Scientist: The target is a bacterial fumarylacetoacetase-like C-terminal domain-containing protein: MKVIAFDRTPDSPLDMPLGADIMPDSAIIKDSKPFFLPPLSDNWDYYICPAFRVSRLGKNIGVRFAPRYIDAVTAAVITRPVDALDLWSDRSAGLLNIYEGAVIIGDWQSLDILSADTRITIGDTSTEAGNAFEQACSLLAATAAIGTIKIGDIIIPCRRHFARNLPLDTRLNCSIDSTPLLTLKIK

The starting antibody Fv, numbered sequentially along each chain, is: VH: EVQLVESGGGVVQPGGSLRLSCAASGFTISSATMHWVRQAPGKGLEWVSVIRVIGNRKYYADSVKGRFSISRDDSKNSLYLQMNSLRTEDTALYYCAKNALLEDSSTGEYRSVMGVWGQGTTVTVSS VL: QSVLTQPPSASGTPGQRVTISCSGSSSNIVGPDINWYQQLPGTAPKLLIYSNNNRPSGVPDRFSGSKSGTSASLAISGLQSEDEADYYCAAKNLNLVEVFGGGTKLTVL

This is the structural model for those sequences.
Amino acid sequence: MKVIAFDRTPDSPLDMPLGADIMPDSAIIKDSKPFFLPPLSDNWDYYICPAFRVSRLGKNIGVRFAPRYIDAVTAAVITRPVDALDLWSDRSAGLLNIYEGAVIIGDWQSLDILSADTRITIGDTSTEAGNAFEQACSLLAATAAIGTIKIGDIIIPCRRHFARNLPLDTRLNCSIDSTPLLTLKIK
Amino acid sequence: EVQLVESGGGVVQPGGSLRLSCAASGFTISSATMHWVRQAPGKGLEWVSVIRVIGNRKYYADSVKGRFSISRDDSKNSLYLQMNSLRTEDTALYYCAKNALLEDSSTGEYRSVMGVWGQGTTVTVSS
Amino acid sequence: QSVLTQPPSASGTPGQRVTISCSGSSSNIVGPDINWYQQLPGTAPKLLIYSNNNRPSGVPDRFSGSKSGTSASLAISGLQSEDEADYYCAAKNLNLVEVFGGGTKLTVL
């Protein structure tokens, strides 16, 4: 199981060149468990994005067939260790993604909750889901051209910055529309 | 406006002790990575110590380890350097410095760098 | 224990382009970005370049930085008399410990 997270804003064009991060399963926080701030960085940036779950094994998946490989949606929080971002050569940058809490995944929901007007809210911040499912399908197909997509893999097609340096003991509720998905807890 | 003002320098004998202070304004001292950096007369910059936000962790240059202690006091919004067992080679201008967050234009993400410096306080160790 | 090596001095005439090198050994899996500091006579250091090639607000565009492998370079185009200063490269590690180069005294002839 792996997470593939793309470095684009929600309104970015689909044909735009992308940065991508790979997170191992050991980097995932679920079930609203606390994010204990790693000593890796004193300064932390937080991003909110939709996340999509892969439900079928596949390789070389055409974009037209990509919707068949996704069965669920949630919200994800991506954490970024500001003090450490410039410590790695390009060849070693993947090591930024291995700490516990690099990605925080909410409770999975049916894709049926998504519509053109669906909003993701965390604390006082709200953003449209936009074309996130279409983006996820396109990126799943691009990823499947390179390697194997496995059941349980997670695609995060975009990210939006919502906070910096959240204080210890912060609790922020996150929802898609009125459906609660996670509580972000900083320890 | 972020400002750092060092004080507490002076003349001491070898083996003596001195406590440097750095008064911070425009930010909360406990929320920032803070450093001491020194410069001997006619010489270059030498990093001395850092106090971290996460875990309040402290690190020292090998040349001062075991003799110097960095600390901070939230109620006075101040950083300190306790210098014990002073040697003549500790003679220097001592700066405090704060990491600042600056945007990287190529990625749009921020970087943390030692971007705010005080004007320094002079320590002279001589008999 | 990383060491950053700079030439002890550099010189140029007004209008010239001058470069100052900073070289170090690579560490195992860490290749940190390089920052540059300017220290005018009798003043505190000032951040000049960060993350290899970014300029803080207020730094003229005639200052530029680059990095290739374990070597970094600060370039000053259109050299001016006020550029006479000491220049330091620096890098940090995972504990946010800083390492400074030995410094380069730039003389404007």

Colleague: All structures and binding outcomes here are computed predictions, not measurements.

Scientist: What happens with heavy I54→N, heavy K58→I and light D33→P?

Colleague: Heavy I54, in CDR-H2, rests against target L37, P39 and D42, and heavy K58 has no lasting contact. Light D33 shares a backbone hydrogen bond with target D86. Predicted affinity falls sharply, and no reliable pose emerges. Proline lacks a backbone NH, which might disrupt that bond.

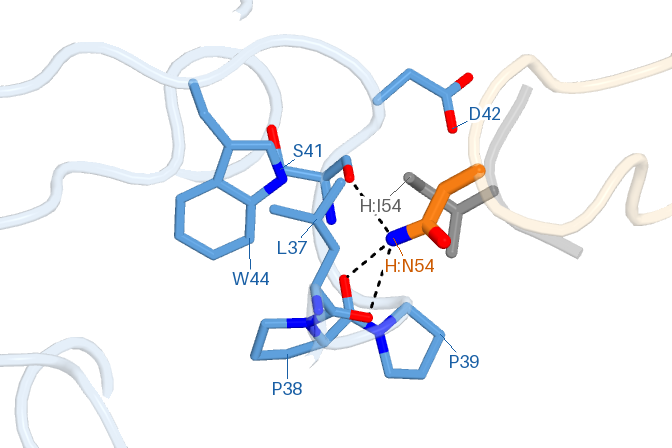
Heavy I54→N near target L37, P39 and D42, with the old side chain gray, the new one orange and target residues blue. These views use one predicted model apiece and draw its polar contacts as dashes; only those that persist from model to model count as bonds in the text.

Scientist: How about heavy R52→Y, heavy L101→V and light G31→R?

Colleague: Heavy R52 forms a salt bridge with target D42, heavy L101 meets target N43 and R164, and light G31 grazes target L87, W88 and S89. This variant is expected to be a much weaker binder. Its placement is uncertain, but tyrosine cannot replace arginine's charge.

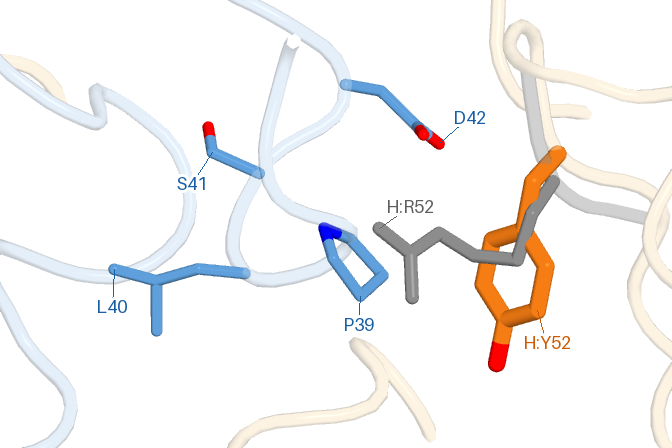
Heavy R52→Y, overlaid on the earlier pose, near target P39 and D42.

Scientist: And heavy I54→H, E109→K and S112→L?

Colleague: Besides heavy I54's packing, these involve two CDR-H3 contacts: heavy E109 pairs with target R80 and R159, and heavy S112 hydrogen-bonds to target D83. Predicted affinity falls steeply, with no dependable pose. Lysine facing those arginines would plausibly turn attraction into repulsion.

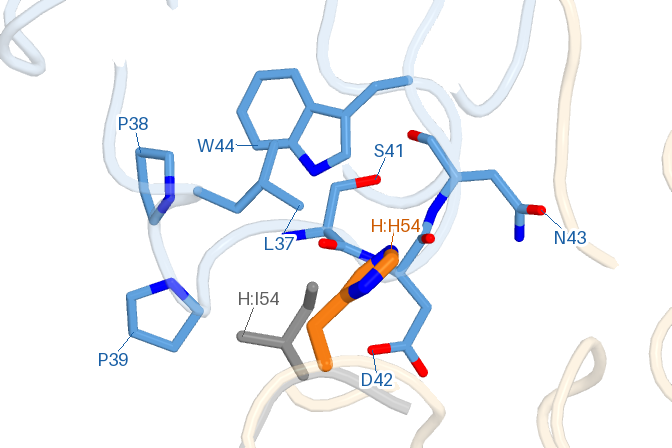
Heavy I54→H, overlaid on the earlier pose, near target L37, P39 and D42.

Scientist: What about heavy R52→W, L101→V and Y110→R?

Colleague: Heavy R52 pairs with target D42, while heavy L101 and Y110 both lean on target R164. The expected result is a weaker binder. Tryptophan reaches target D42 and D83 but loses the salt bridge, and valine only brushes target N43 and V82. Heavy R110 pairs with target D45, yet sits near the like-charged R164, which may offset that gain.

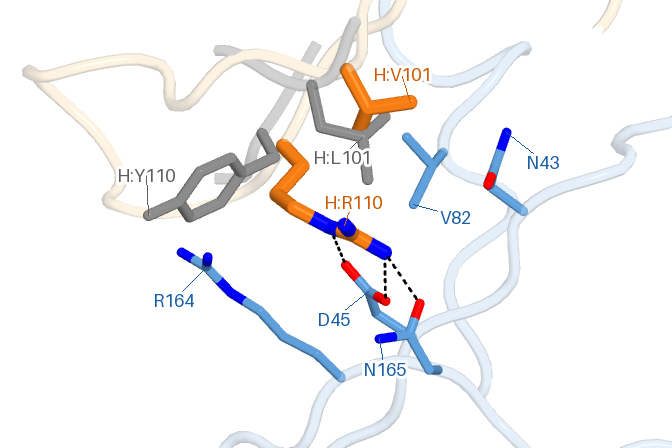
Heavy Y110→R and L101→V among target N43, D45, V82 and R164.

Scientist: What do heavy S105→P and S106→R do?

Colleague: Neither CDR-H3 serine holds on to the target. Predicted affinity rises, and this becomes the working design. The new residues make no stable contact either, though light L96 now reaches target D42. Proline might stiffen the loop, but the contacts offer no clear explanation.

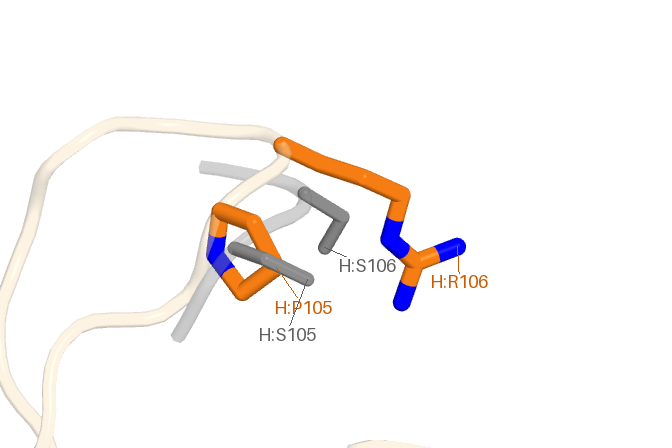
Heavy S105→P and S106→R, with no target residue close enough to draw.

Scientist: Suppose we add heavy R52→G, I54→R, R57→K and Y110→R.

Colleague: Heavy R52, I54 and R57 all contact target P39, the first two also hold target D42, and heavy Y110 meets target R164. A much weaker binder is expected, without a trustworthy pose. Glycine removes the salt bridge to target D42, one possible cause among several.

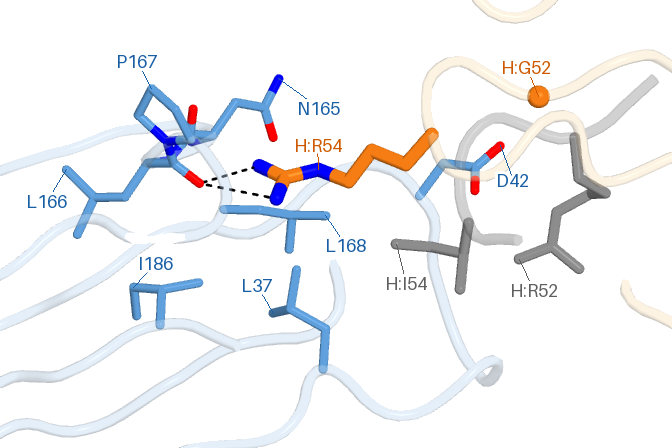
Heavy I54→R and R52→G near target L37, D42 and L168.

Scientist: How do heavy R57→K, L101→F and Y110→F fare?

Colleague: Heavy R57 lies against target P39, and the other two against target R164. Predicted affinity falls a long way. Both phenylalanines keep that arginine contact, and heavy F101 adds target V82, but CDR-H2 loosens its hold on target P39. These modest shifts hardly explain so large a loss.

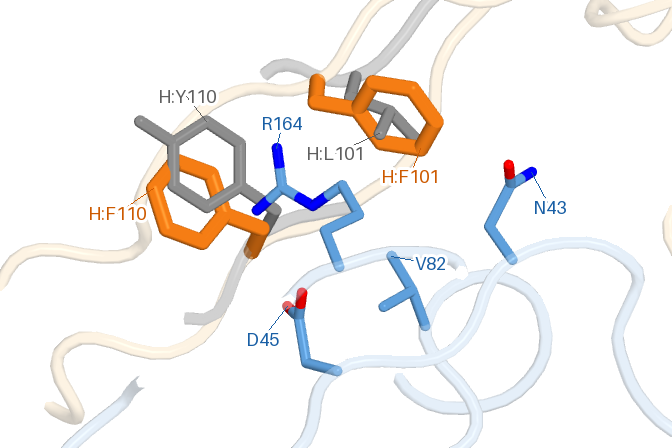
Heavy L101→F and Y110→F beside target N43, V82 and R164.

Scientist: Next, heavy N99→F with light G31→Q and L96→S?

Colleague: Heavy N99 skims target D83, light G31 skims target L87 to S89, and light L96 sits against target D42 and D83. The variant is expected to be a far weaker binder and has no convincing pose. The larger residues may crowd the interface while serine gives up packing.

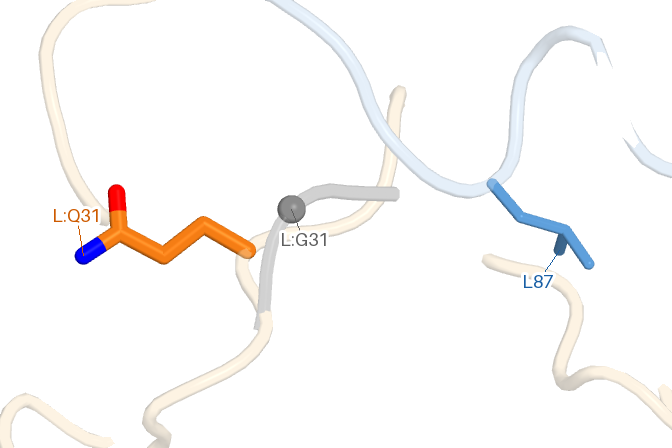
Light G31→Q, overlaid on the earlier pose, beside target L87.

Scientist: What if heavy N99→D accompanies heavy L101→F?

Colleague: Heavy N99 lies at the edge of target D83, and heavy L101 contacts target N43 and R164. Predicted affinity falls heavily, leaving the pose unresolved. Placing another acid beside target D83 could be the cost.

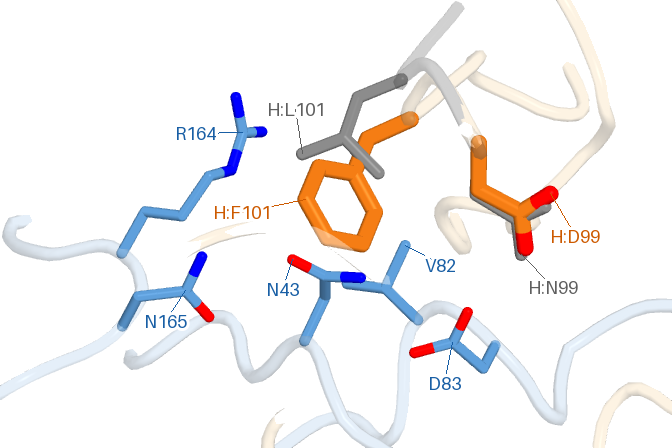
Heavy L101→F and N99→D, overlaid on the earlier pose, near target V82, D83 and R164.

Scientist: And heavy E109→L with light K92→I?

Colleague: Heavy E109 forms salt bridges with target R80 and R159, and light K92, in CDR-L3, with target D86. This should be a much weaker binder, according to the predictions, which yield no reliable pose. Hydrophobic replacements probably leave those target charges without partners.

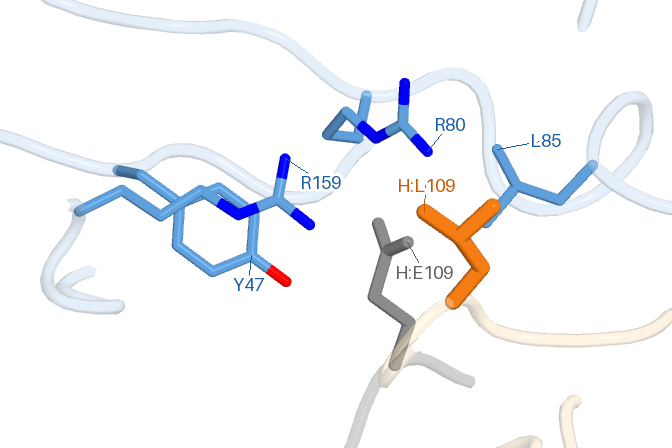
Heavy E109→L, overlaid on the earlier pose, near target R80, L85 and R159.

Scientist: What comes of heavy L101→F, heavy E109→D and light D33→K?

Colleague: Heavy L101 touches target N43 and R164, heavy E109 pairs with target R80 and R159, and light D33 lies against target D86. Predicted affinity rises, making this the working design.

The pose shifts, and several heavy-chain hydrogen bonds to target P39 and D42 disappear. Heavy D109 keeps its salt bridges, and heavy F101 adds target V82. Light K33 hydrogen-bonds to the backbone of target L85 and W88, and both it and heavy R106 pair with target D90. Swapping acid for base plausibly suits this acidic stretch, though no mutation is tested alone.

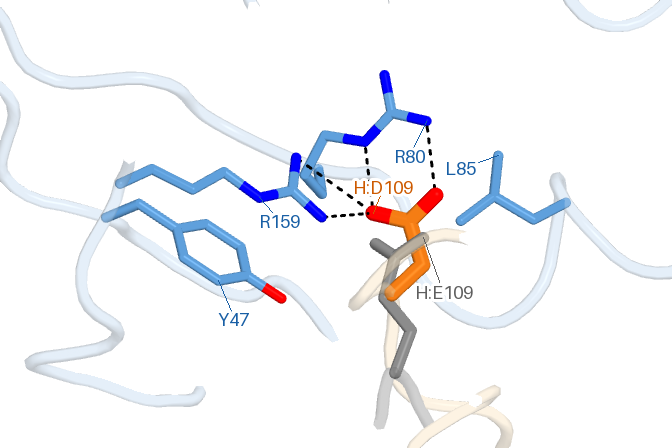
Heavy E109→D near target Y47, R80, L85 and R159.

Scientist: From there, what about heavy R106→T and Y110→R?

Colleague: Heavy R106 pairs with target D90, and heavy Y110 now rests on target H161. Predicted affinity falls sharply, and the placement becomes uncertain. Threonine cannot keep the salt bridge, and the new arginine may be repelled by target R164.

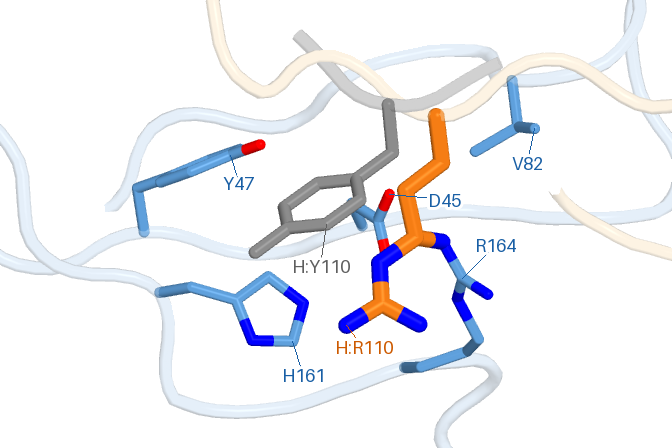
Heavy Y110→R near target D45, H161 and R164.

Scientist: Consider heavy Y110→W with light G31→F and K92→R.

Colleague: Heavy Y110 contacts target H161, light G31 grazes target D86 and L87, and light K92 pairs with target D86. Expect a far weaker binder. Tryptophan moves to target D45 and R164, phenylalanine just reaches target S89, and light R92 bonds to the backbone of target D83. Earlier hydrogen bonds to target D42 return, but light R92 and heavy R106 lack the salt bridges to target D86 and D90. The added bulk may displace the binder.

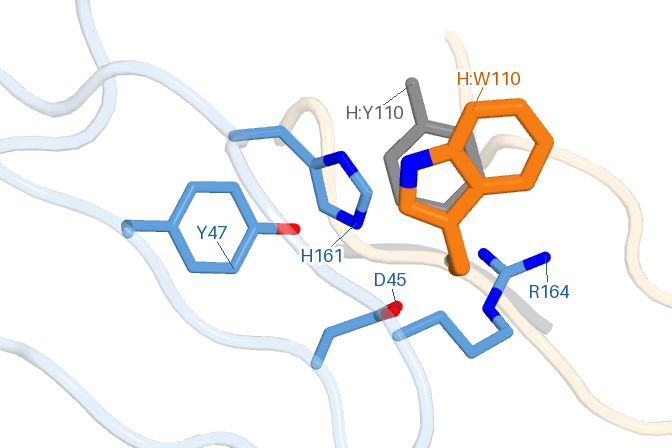
Heavy Y110→W among target D45, H161 and R164.

Scientist: What about just heavy R57→K and Y110→F?

Colleague: Heavy R57 has no persistent contact in this pose, and heavy Y110 lies on target H161. Predicted affinity is about unchanged, so the working design stays. Lysine remains unengaged, while phenylalanine contacts target H161 and R164. The tyrosine hydroxyl seems dispensable.

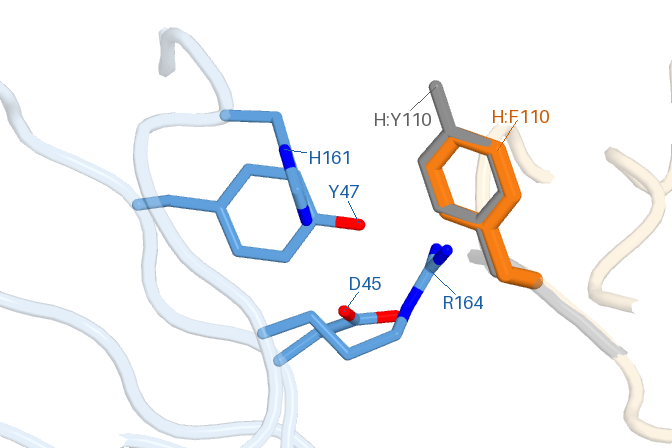
Heavy Y110→F beside target H161 and R164.

Scientist: And those two mutations together with heavy I54→R and light L94→Q?

Colleague: Heavy I54 now nestles against target L37, N165 and L168, while light L94 has no regular partner. This variant is expected to be a stronger binder and becomes the working design, carrying all four mutations.

Heavy R54 lies against target D42, and light Q94 brushes target L87. Heavy R111 moves its salt bridge from target D86 to D90, and heavy S112 bonds to target D86 instead of D83. Since the other pair was neutral, heavy R54, light Q94 or both probably drive the gain. Arginine may suit the acidic surroundings, though it forms no salt bridge.

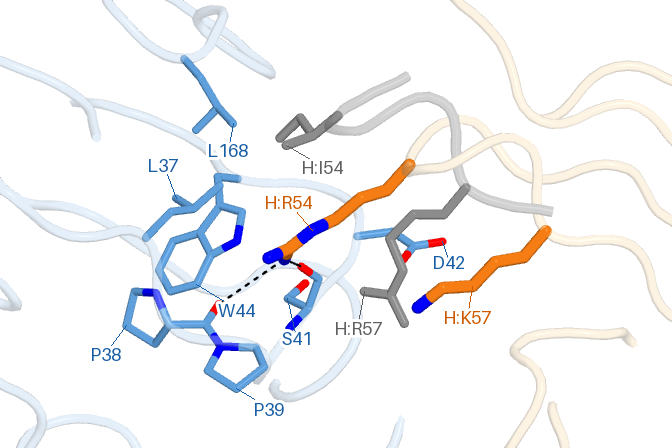
Heavy I54→R and R57→K near target L37, P39 and D42.

Scientist: How about light G31→Y, P32→R and L96→E?

Colleague: Light G31 grazes target L87, light P32 sits against target W88 and S89, and light L96 against target D83. Predicted affinity falls substantially. Tyrosine reaches target S89 and arginine target L87, but heavy R111 loses its salt bridge to target D90. Glutamate lands near target D83, where repulsion is likely.

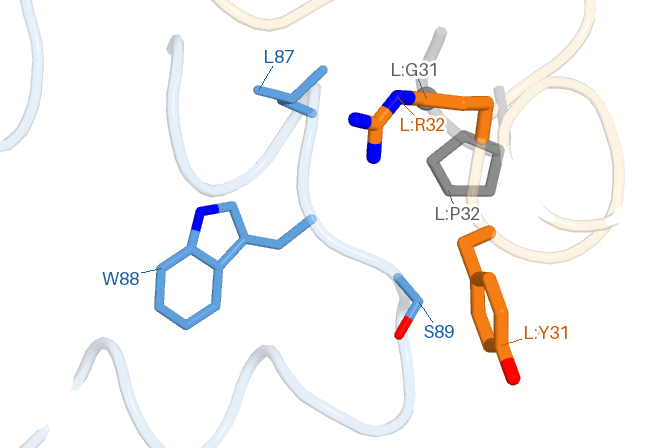
Light P32→R and G31→Y beside target L87, W88 and S89.

Scientist: What happens with heavy G108→E and D109→F?

Colleague: The backbone of heavy G108 hydrogen-bonds to target Y47 and R159, and heavy D109 pairs with target R80 and R159. A much weaker binder is expected. Glutamate only skims target T9 and Y47, while phenylalanine contacts the arginines without balancing their charge. Losing those polar bonds probably matters, and heavy R52 also loses its salt bridge to target D42.

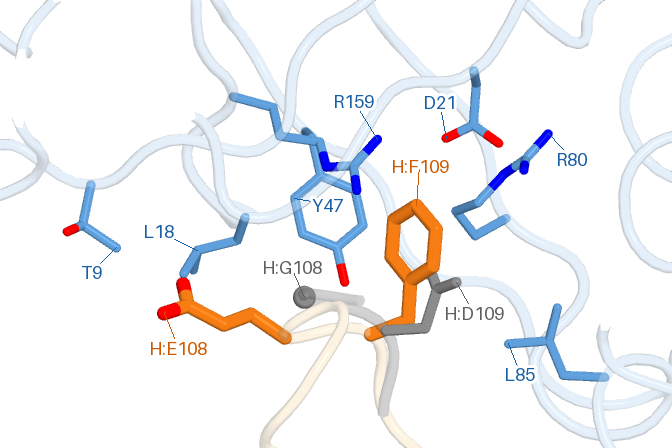
Heavy D109→F and G108→E near target Y47, R80 and R159.

Scientist: Which design is best overall?

Colleague: The one carrying heavy I54→R, R57→K, L101→F, S105→P, S106→R, E109→D and Y110→F, with light D33→K and L94→Q. It is expected to be a far stronger binder than the start, and its interface is confidently modelled.

Its sequence is: VH: EVQLVESGGGVVQPGGSLRLSCAASGFTISSATMHWVRQAPGKGLEWVSVIRVRGNKKYYADSVKGRFSISRDDSKNSLYLQMNSLRTEDTALYYCAKNAFLEDPRTGDFRSVMGVWGQGTTVTVSS VL: QSVLTQPPSASGTPGQRVTISCSGSSSNIVGPKINWYQQLPGTAPKLLIYSNNNRPSGVPDRFSGSKSGTSASLAISGLQSEDEADYYCAAKNQNLVEVFGGGTKLTVL

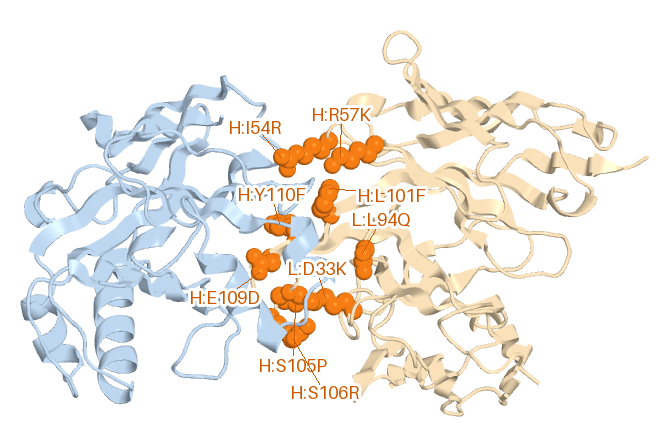
The final complex, with the target pale blue, the binder pale orange and side chains that differ from the start as orange spheres.

Scientist: So what does this target want from a binder?

Colleague: The predictions favor matched charges. Target R80 and R159 call for an acid at heavy 109, with glycine at heavy 108 supplying backbone bonds. Target D42 suits arginine at heavy 52, with heavy R54 alongside. Target D86 and D90 suit light K33, light K92 and heavy R111, with heavy S112 adding hydrogen bonds.

For packing, they favor phenylalanine at heavy 101 against target N43, V82 and R164, although it helps only as part of one combination. Phenylalanine or tyrosine fits heavy 110 against target H161, light P32 covers target W88 and S89, and light L96 rests on target D83.

They argue against removing those charge pairs, placing acids beside target D83, putting arginine or tryptophan at heavy 110, and enlarging light G31. Every variant changes several residues, so these preferences remain inferences.